Side-chain substitutions in a minibinder for a family I36 peptidase inhibitor

The starting design was a 73-residue minibinder set against a peptidase inhibitor family I36 protein from Actinoplanes campanulatus. All structures and binding effects described here are model predictions, not experimental findings.

Target sequence: MAAVVGVSSPAFAIHQPDPFSCSWNRTFGSGDFLWLKILQTNPSAPWTPLCFVDAGSAWDLNVRSVVGLHTGNNAGIIGSDTVLWAFPKWHDDFTNYGTVRHLTIYS

Starting binder sequence: QPPKAVRMSYEEYKRIRRDVFAEMGLDESAYRSYVDPDGGPPSPYLAPPDTPKGREAAREVDERLRRYLEANQ

Modelled complex:
Amino acid sequence: MAAVVGVSSPAFAIHQPDPFSCSWNRTFGSGDFLWLKILQTNPSAPWTPLCFVDAGSAWDLNVRSVVGLHTGNNAGIIGSDTVLWAFPKWHDDFTNYGTVRHLTIYS
Amino acid sequence: QPPKAVRMSYEEYKRIRRDVFAEMGLDESAYRSYVDPDGGPPSPYLAPPDTPKGREAAREVDERLRRYLEANQ
């Protein structure tokens, strides 16, 4: 009988892909990345993505001007100065989160 | 459209995290810091140590946040 191997932990894999990988995934990817939508002042590009990938927790983030969320194939918890919300996979919105402080992605 | 969000202040979030740290004997100096990728001054974020204790702390913080959501729905 095979032993149960590899209980996933949300603790430490989460990271921010570089901007090129983030843009590529947004356009052509399979939905593995979550991104925060960061408000810009340029009307030609009113927001840009900040991507996260893999399970884990990021505590005490300081991502300002977040005006939306795209979760892709990721569920977890997002927390800002005013909002705590357990997000489902495949969610996309334009909600004003303000300054995001916490992000957990479950395995 | 997002489901109903629960209000939680940054101060309440920090208290939850501090409580977990204290109960597990962790202190903030053990956590890794990350540079804010949007190009401003470093705006570190904490990641629990990649150790069994750090992973347990991350799970406990998450559990308390979920309970907070349930209690305030």

The binder was anchored by backbone hydrogen bonds, from Val6 in its N-terminal loop to target Leu84 and from Leu46 in its second strand to target Trp59. Its first helix faced target Trp59, Asp60, Arg101 and His102, while its second ran from target Trp59 across to Leu84, Trp85 and Ala86. Each new design was made from, and compared with, the best one so far, called the reference.

The first design combined Y10G and R59Q. Binder Tyr10 had hydrogen-bonded to target Asp60 and lain against target Arg101, whereas binder Arg59 had no lasting contact. Bearing these substitutions, the binder was predicted to bind much less strongly, and both were dropped. It could not be placed reliably on the target. Glycine removes the ring and hydroxyl and also weakens helices, making Y10G the likelier cause, though it was not tested alone.

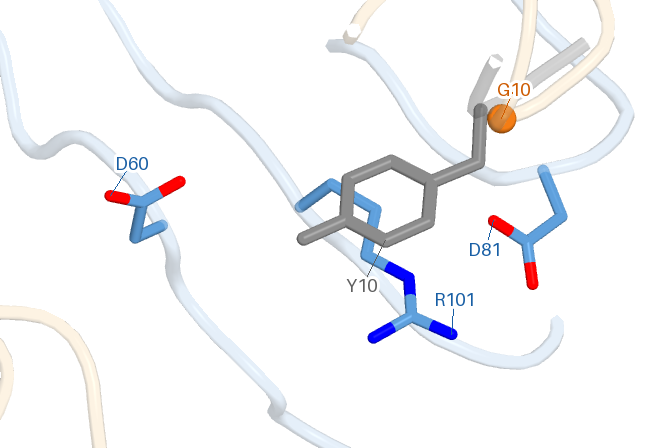
Y10G beside target Asp60, Asp81 and Arg101, with the old side chain gray, the new one orange and target residues blue. Throughout, dashed lines are the polar contacts of just the one model drawn; only those that persist from model to model count as bonds in the text.

In the second helix, L69I replaced a leucine that touched target Leu84, Trp85 and Ala86. As far as predicted binding went, it was highly beneficial, and this design became the reference. Ile69 kept Leu84 and Trp85 but left Ala86. Elsewhere, binder Ala5, Val6 and Pro48 gained contact with target Trp85, Leu84 and Ser57, respectively, while binder Asp62 lost target Tyr106. Isoleucine's different branching may have let the N-terminal loop settle closer to the target.

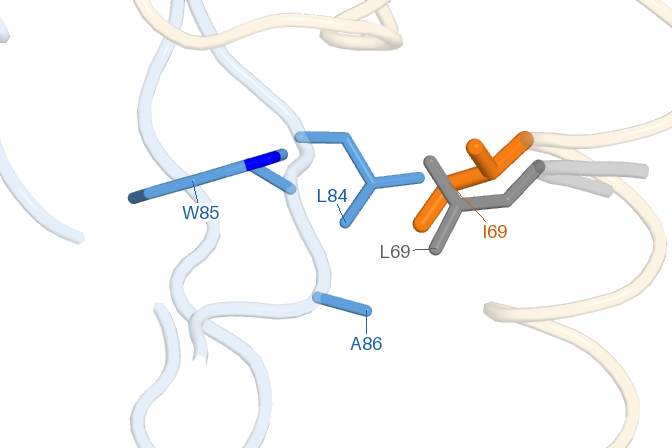
L69I beside target Leu84, Trp85 and Ala86.

P3G and P48Y exchanged two loop prolines. Binder Pro3 had rested on target Trp85 and hydrogen-bonded to it through the backbone, and binder Pro48 had touched target Ser57 and Trp59. With these substitutions, the model suggested, the binder might well bind far less avidly, so neither was kept. No dependable arrangement of the complex emerged. Proline both stiffens a loop and stacks well on tryptophan, and either loss could have mattered.

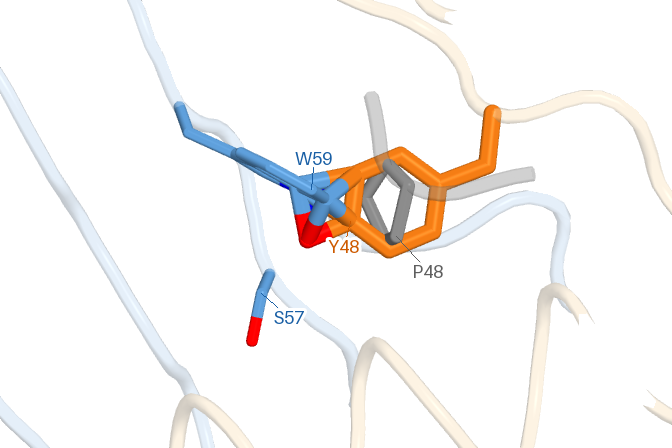
P48Y beside target Ser57 and Trp59.

Next came M8I with R66L. Binder Met8 had lain against target Leu84, and binder Arg66 had touched and hydrogen-bonded to target Tyr106. From what the model said, the pair likely enhanced binding, and both entered the reference. Ile8 retained Leu84, and Leu66 met target Ile77, although the contact of binder Pro3 with target Trp85 and a hydrogen bond from binder Asp62 to target His102 were lost. Extending the nonpolar interface plausibly helped, but the credit could not be divided.

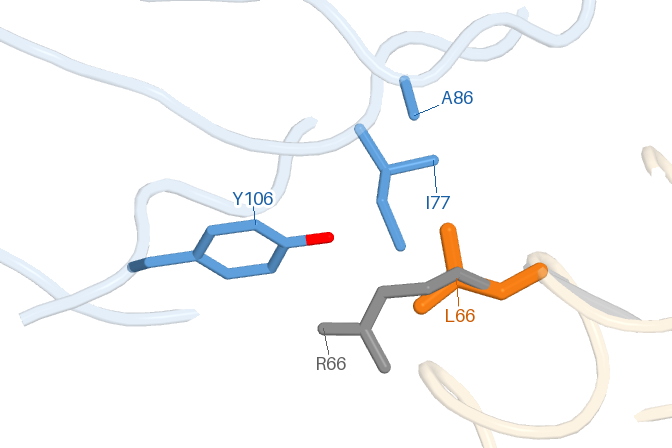
R66L beside target Ile77, Ala86 and Tyr106.

Y45L was paired with I69L. Binder Tyr45, in the second strand, had hydrogen-bonded to the backbone of target Ile14 and touched target Ala58 and Leu61, while binder Ile69 sat on target Leu84 and Trp85. Our model estimated that the pair greatly diminished binding, and it was discarded. Leu45 held only Leu61, Leu69 regained target Ala86, and binder Leu65 lost target Ile77. The design had undone a favorable substitution and removed a hydrogen bond, so both changes probably contributed.

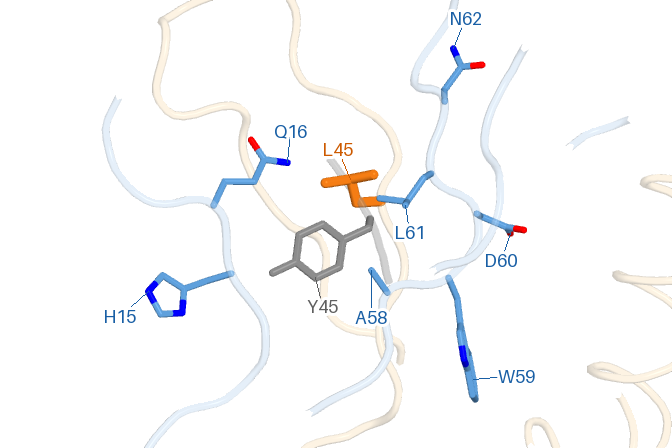
Y45L beside target Gln16, Ala58, Leu61 and neighboring residues.

Another design carried P48V and L65F. Binder Pro48 had rested on target Trp59, and binder Leu65 had nestled among target Ile77, Leu84 and His102. With the reference as the baseline, the pair sharply lowered predicted affinity and was rejected. Phe65 kept the same partners, and Val48 even added a backbone hydrogen bond to target Ser57, but binder Tyr31 and Ser43 lost target Trp59 and Gln16, respectively. The local contacts did not explain so large a drop; crowding or a looser loop may have contributed.

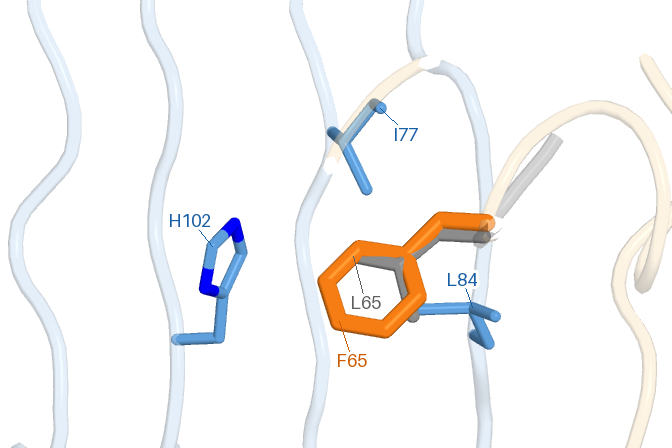
L65F beside target Ile77, Leu84 and His102.

L65I and L66F altered neighbors in the second helix. Both binder leucines had touched target Ile77, and Leu65 also reached target Leu84 and His102. Bearing these substitutions, the binder was expected to bind far less strongly, and the reference stood. The model found no convincing placement for it. Since both replacements were nonpolar, this patch appeared to demand a particular shape as well as hydrophobicity.

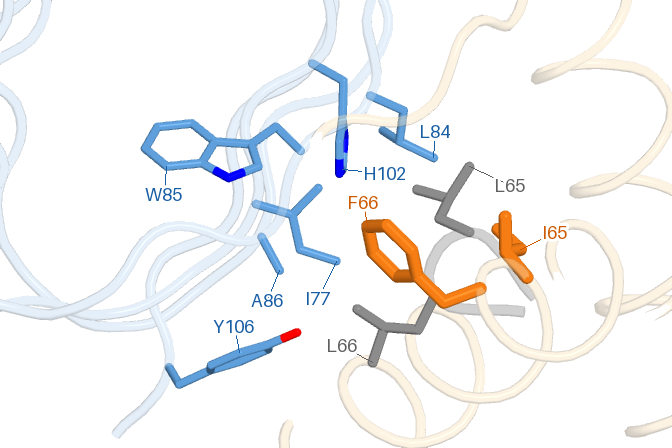
L65I and L66F near target Ile77, Leu84, His102 and Tyr106.

D50N removed the charge from a binder loop aspartate with no persistent target contact. For predicted binding, it was essentially neutral and was not adopted. Asn50 likewise stayed clear of the target, which probably left the charge little to influence.

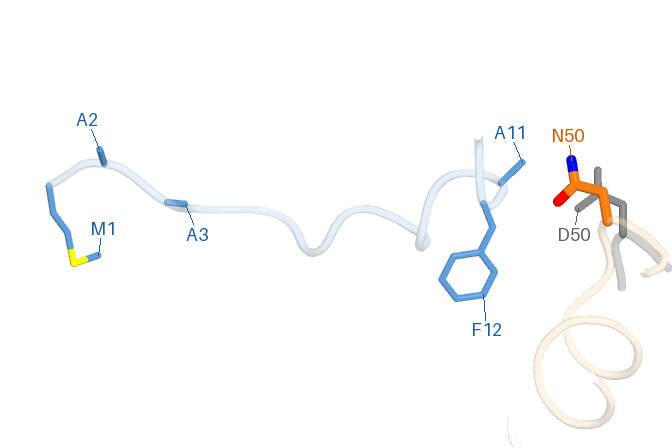
D50N with target Met1, Ala2, Ala3, Ala11 and Phe12.

R17D reversed a charge in the first helix, where binder Arg17 had lain along target Trp59 and formed a salt bridge with target Asp60. With R17D, the model indicated, the binder might well bind much less avidly, and it was set aside. The binder took up a different position, with Asp17 making no stable contact. A short acid can neither cover a tryptophan ring nor pair with another aspartate, which likely accounted for the loss.

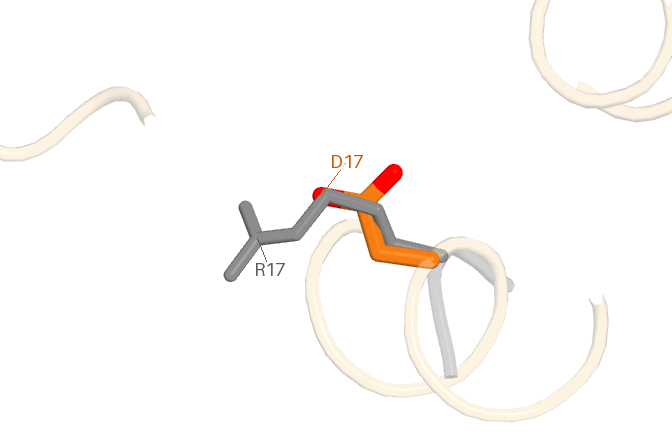
R17D, with the old binder laid onto the new pose and no target residue near enough to draw.

L65W and L66K returned to the binder leucines that shared target Ile77. From what the model said, they likely diminished binding severely, and neither was retained. The predicted complex was too uncertain to yield contacts. Tryptophan may have overfilled the space beside target Leu84 and His102, and lysine may have brought charge to a nonpolar spot, but their effects were not separated.

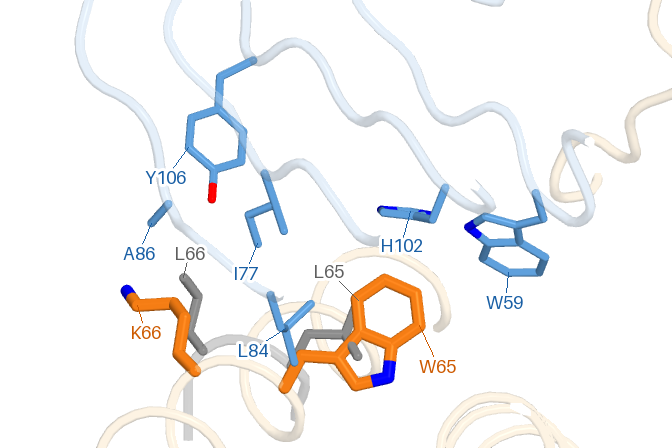
L65W and L66K near target Trp59, Ile77, Leu84 and His102.

R17D was then combined with D36N. Binder Arg17 had engaged target Trp59 and Asp60, while binder Asp36, in a loop, only grazed target Gln16. Our model estimated that the pair diminished binding, so the reference remained. Asp17 sat close to the like charge of Asp60, and Asn36 had no regular partner. Binder Tyr13 gained contacts with target Asp60 and Arg101, but binder Ser43 and Tyr45 lost their hydrogen bonds to the target. A salt bridge had apparently become a repulsion; why the penalty was milder than with R17D alone was unclear.

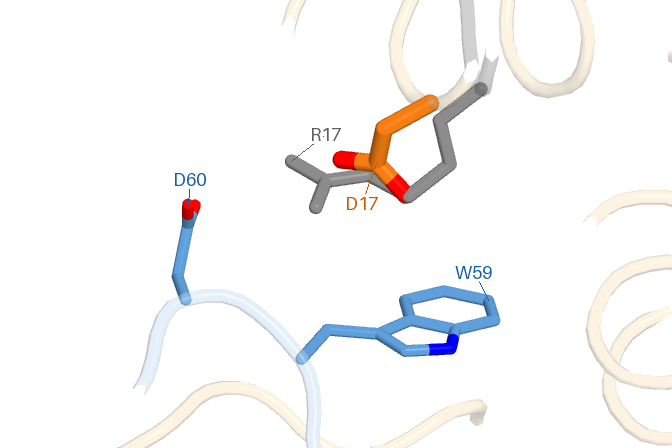
R17D beside target Trp59 and Asp60.

K14E and D62Y changed one residue in each helix. Binder Lys14 had brushed target Asp60, and binder Asp62 had touched target Ile77 and Thr104, hydrogen-bonding to the latter. Relative to the reference, the pair lowered predicted affinity greatly and was dropped. No trustworthy binding geometry was obtained. An added acid near Asp60 and a bulky ring in place of a small hydrogen-bond acceptor were both plausible causes.

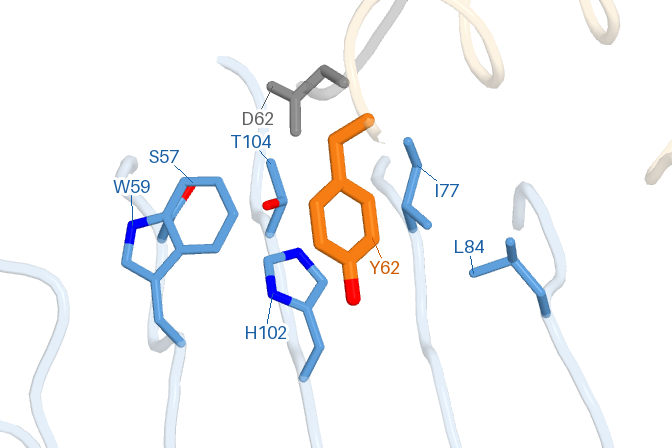
D62Y near target Trp59, Ile77, His102 and Thr104.

Y45Q replaced the binder tyrosine that touched target Ala58 and Leu61 and bonded to the backbone of target Ile14. Bearing Y45Q, the binder was predicted to bind less strongly, and tyrosine was retained. Gln45 held no lasting contact, and binder Ser43 lost its backbone hydrogen bond to target Gln16. Neither glutamine nor the earlier leucine reproduced tyrosine's contacts, suggesting that the site used both the ring and the hydroxyl at its tip.

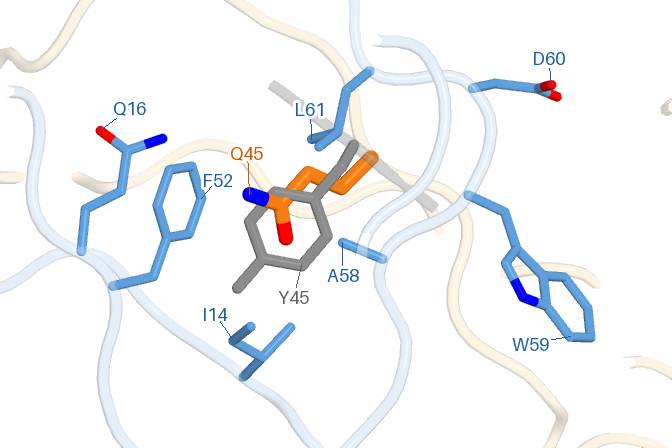
Y45Q near target Ile14, Gln16, Ala58 and Leu61.

S9T was made with F21L. Binder Ser9, in the N-terminal loop, had no consistent target contact, while binder Phe21, in the first helix, lay on target Trp59. As far as computed binding went, the pair was beneficial, and both joined the reference. Thr9 remained free of the target and Leu21 still touched Trp59, but the binder shifted. Its Pro2 gained target Trp85 and Thr95 and its Pro3 regained Trp85, while its Tyr31 and Ser43 lost target Trp59 and Gln16. The smaller leucine may have allowed this reseating, although a part for Thr9 could not be excluded.

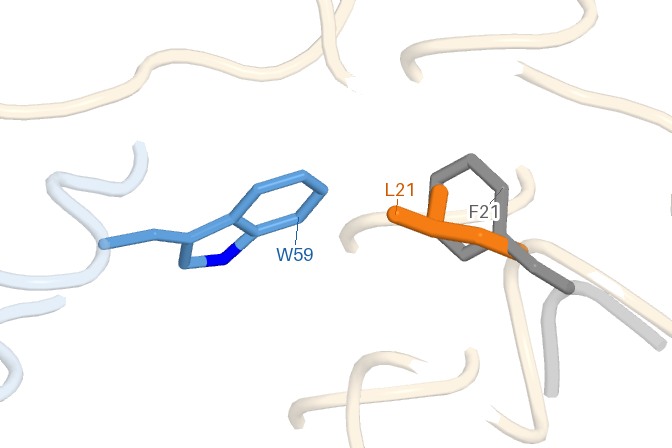
F21L beside target Trp59.

P48K replaced the binder proline lying against target Ser57 and Trp59. With P48K, the binder might well bind less avidly, according to the model, and the proline stayed. Lys48 only skimmed Trp59, and the binder moved. Its Val61 and Asp62 gained contacts, but its Tyr10 and Tyr13 lost contacts with target Asp60, and its Tyr34 left target Gln16. Together with the tyrosine and valine designs, this suggested that a compact, rigid ring suited the position.

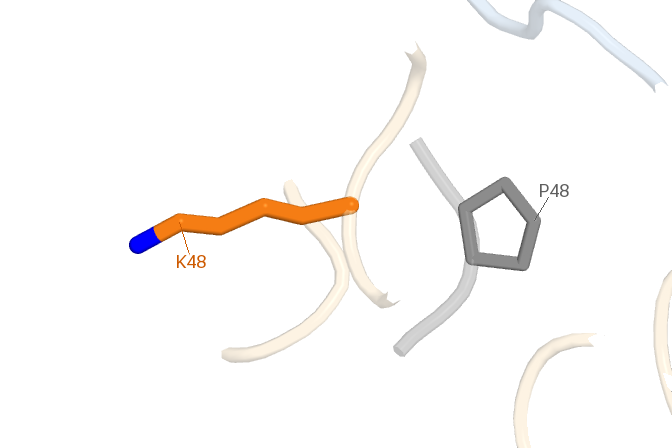
P48K, with the old binder laid onto the new pose and no target residue near enough to draw.

R7K exchanged basic residues in the binder's N-terminal loop, where Arg7 made glancing contact with target Thr82. From what the model said, it likely had no real effect on binding, and it was not carried forward. Lys7 touched Thr82 just as lightly, as might be expected of a conservative change at the rim of an interface.

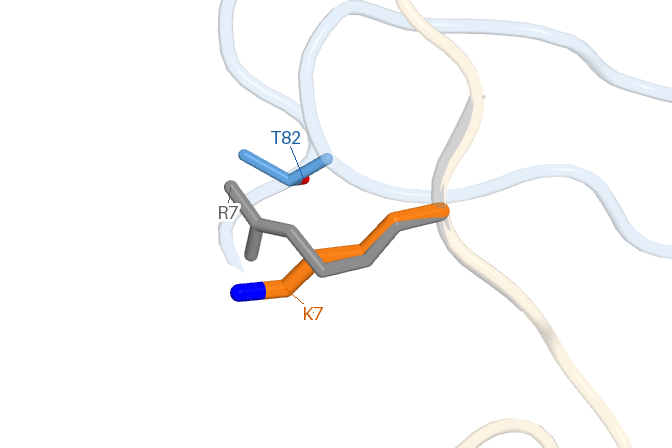
R7K beside target Thr82.

D62H replaced the binder aspartate that touched target Ile77 and hydrogen-bonded to target Thr104. Our model estimated that it diminished binding, and it was rejected. His62 kept Ile77 and reached target Tyr106 but gave up Thr104, while binder Pro2 and Tyr10 lost contacts with target Thr95 and Asp60. As with the earlier tyrosine, a ring seemed a poor replacement for the small carboxylate.

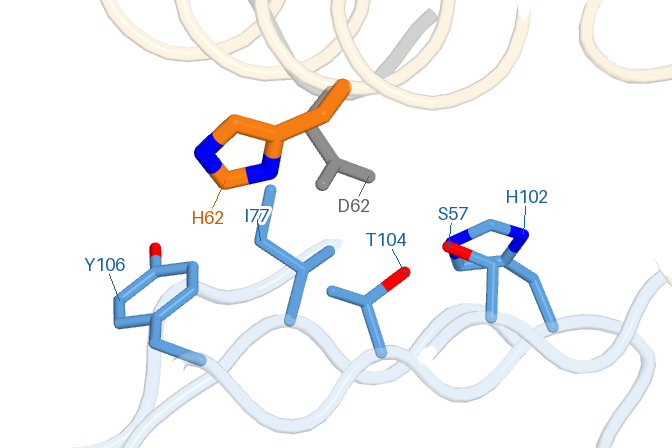
D62H near target Ile77, His102, Thr104 and Tyr106.

I8V shortened the binder loop residue resting on target Leu84. Against the reference, it lowered predicted affinity, and isoleucine was kept. Val8 still touched Leu84, but binder Tyr10 and Tyr13 lost contacts with target Asp60. The extra carbon of isoleucine may have filled space that helped position the adjoining helix.

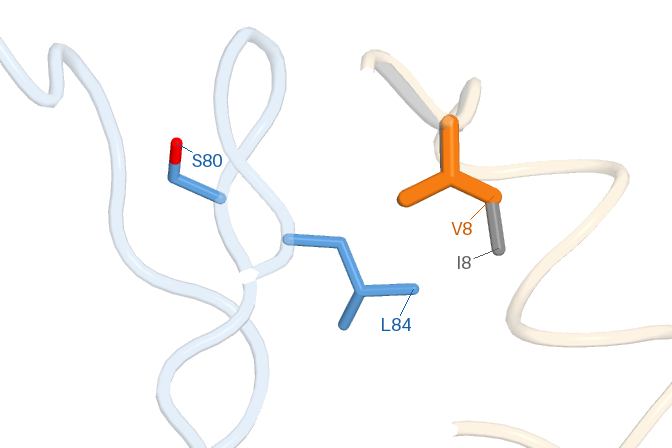
I8V beside target Ser80 and Leu84.

The best design overall carried M8I, S9T, F21L, R66L and L69I. It was predicted to bind far better than the starting design, with a confidently modelled interface.

Final binder sequence: QPPKAVRITYEEYKRIRRDVLAEMGLDESAYRSYVDPDGGPPSPYLAPPDTPKGREAAREVDERLLRYIEANQ

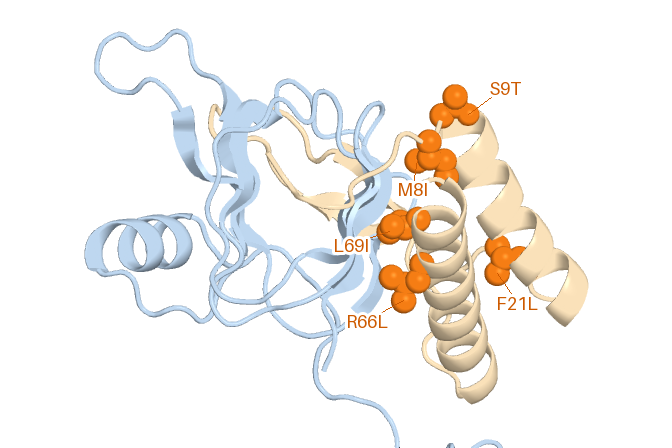
The whole final complex, with the target pale blue, the binder pale orange and side chains that differ from the start as orange spheres.

On this target, the predictions favored covering Ile77, Leu84 and Trp85 with closely fitted aliphatic side chains: binder Ile8, Leu65, Leu66 and, most clearly, Ile69, with Pro2 and Pro3 also resting on the tryptophan. Around target Trp59 they favored binder Leu21, Pro48 and a long, positive Arg17 that could pair with target Asp60. Binder Tyr10, Tyr13 and Tyr45 combined ring contacts with hydrogen bonds, and the small Asp62 suited target Thr104. The backbone bonds from binder Val6 and Leu46 persisted in the best design, while binder positions 7 and 50 tolerated conservative changes.

The predictions argued against acids facing target Asp60, rings at binder position 62, shortening Ile8, and replacing Pro48 or Tyr45. Designs that disturbed binder Tyr10, Pro3 or Leu65, or put phenylalanine or lysine at position 66, also fared poorly, although those substitutions were tested only in pairs.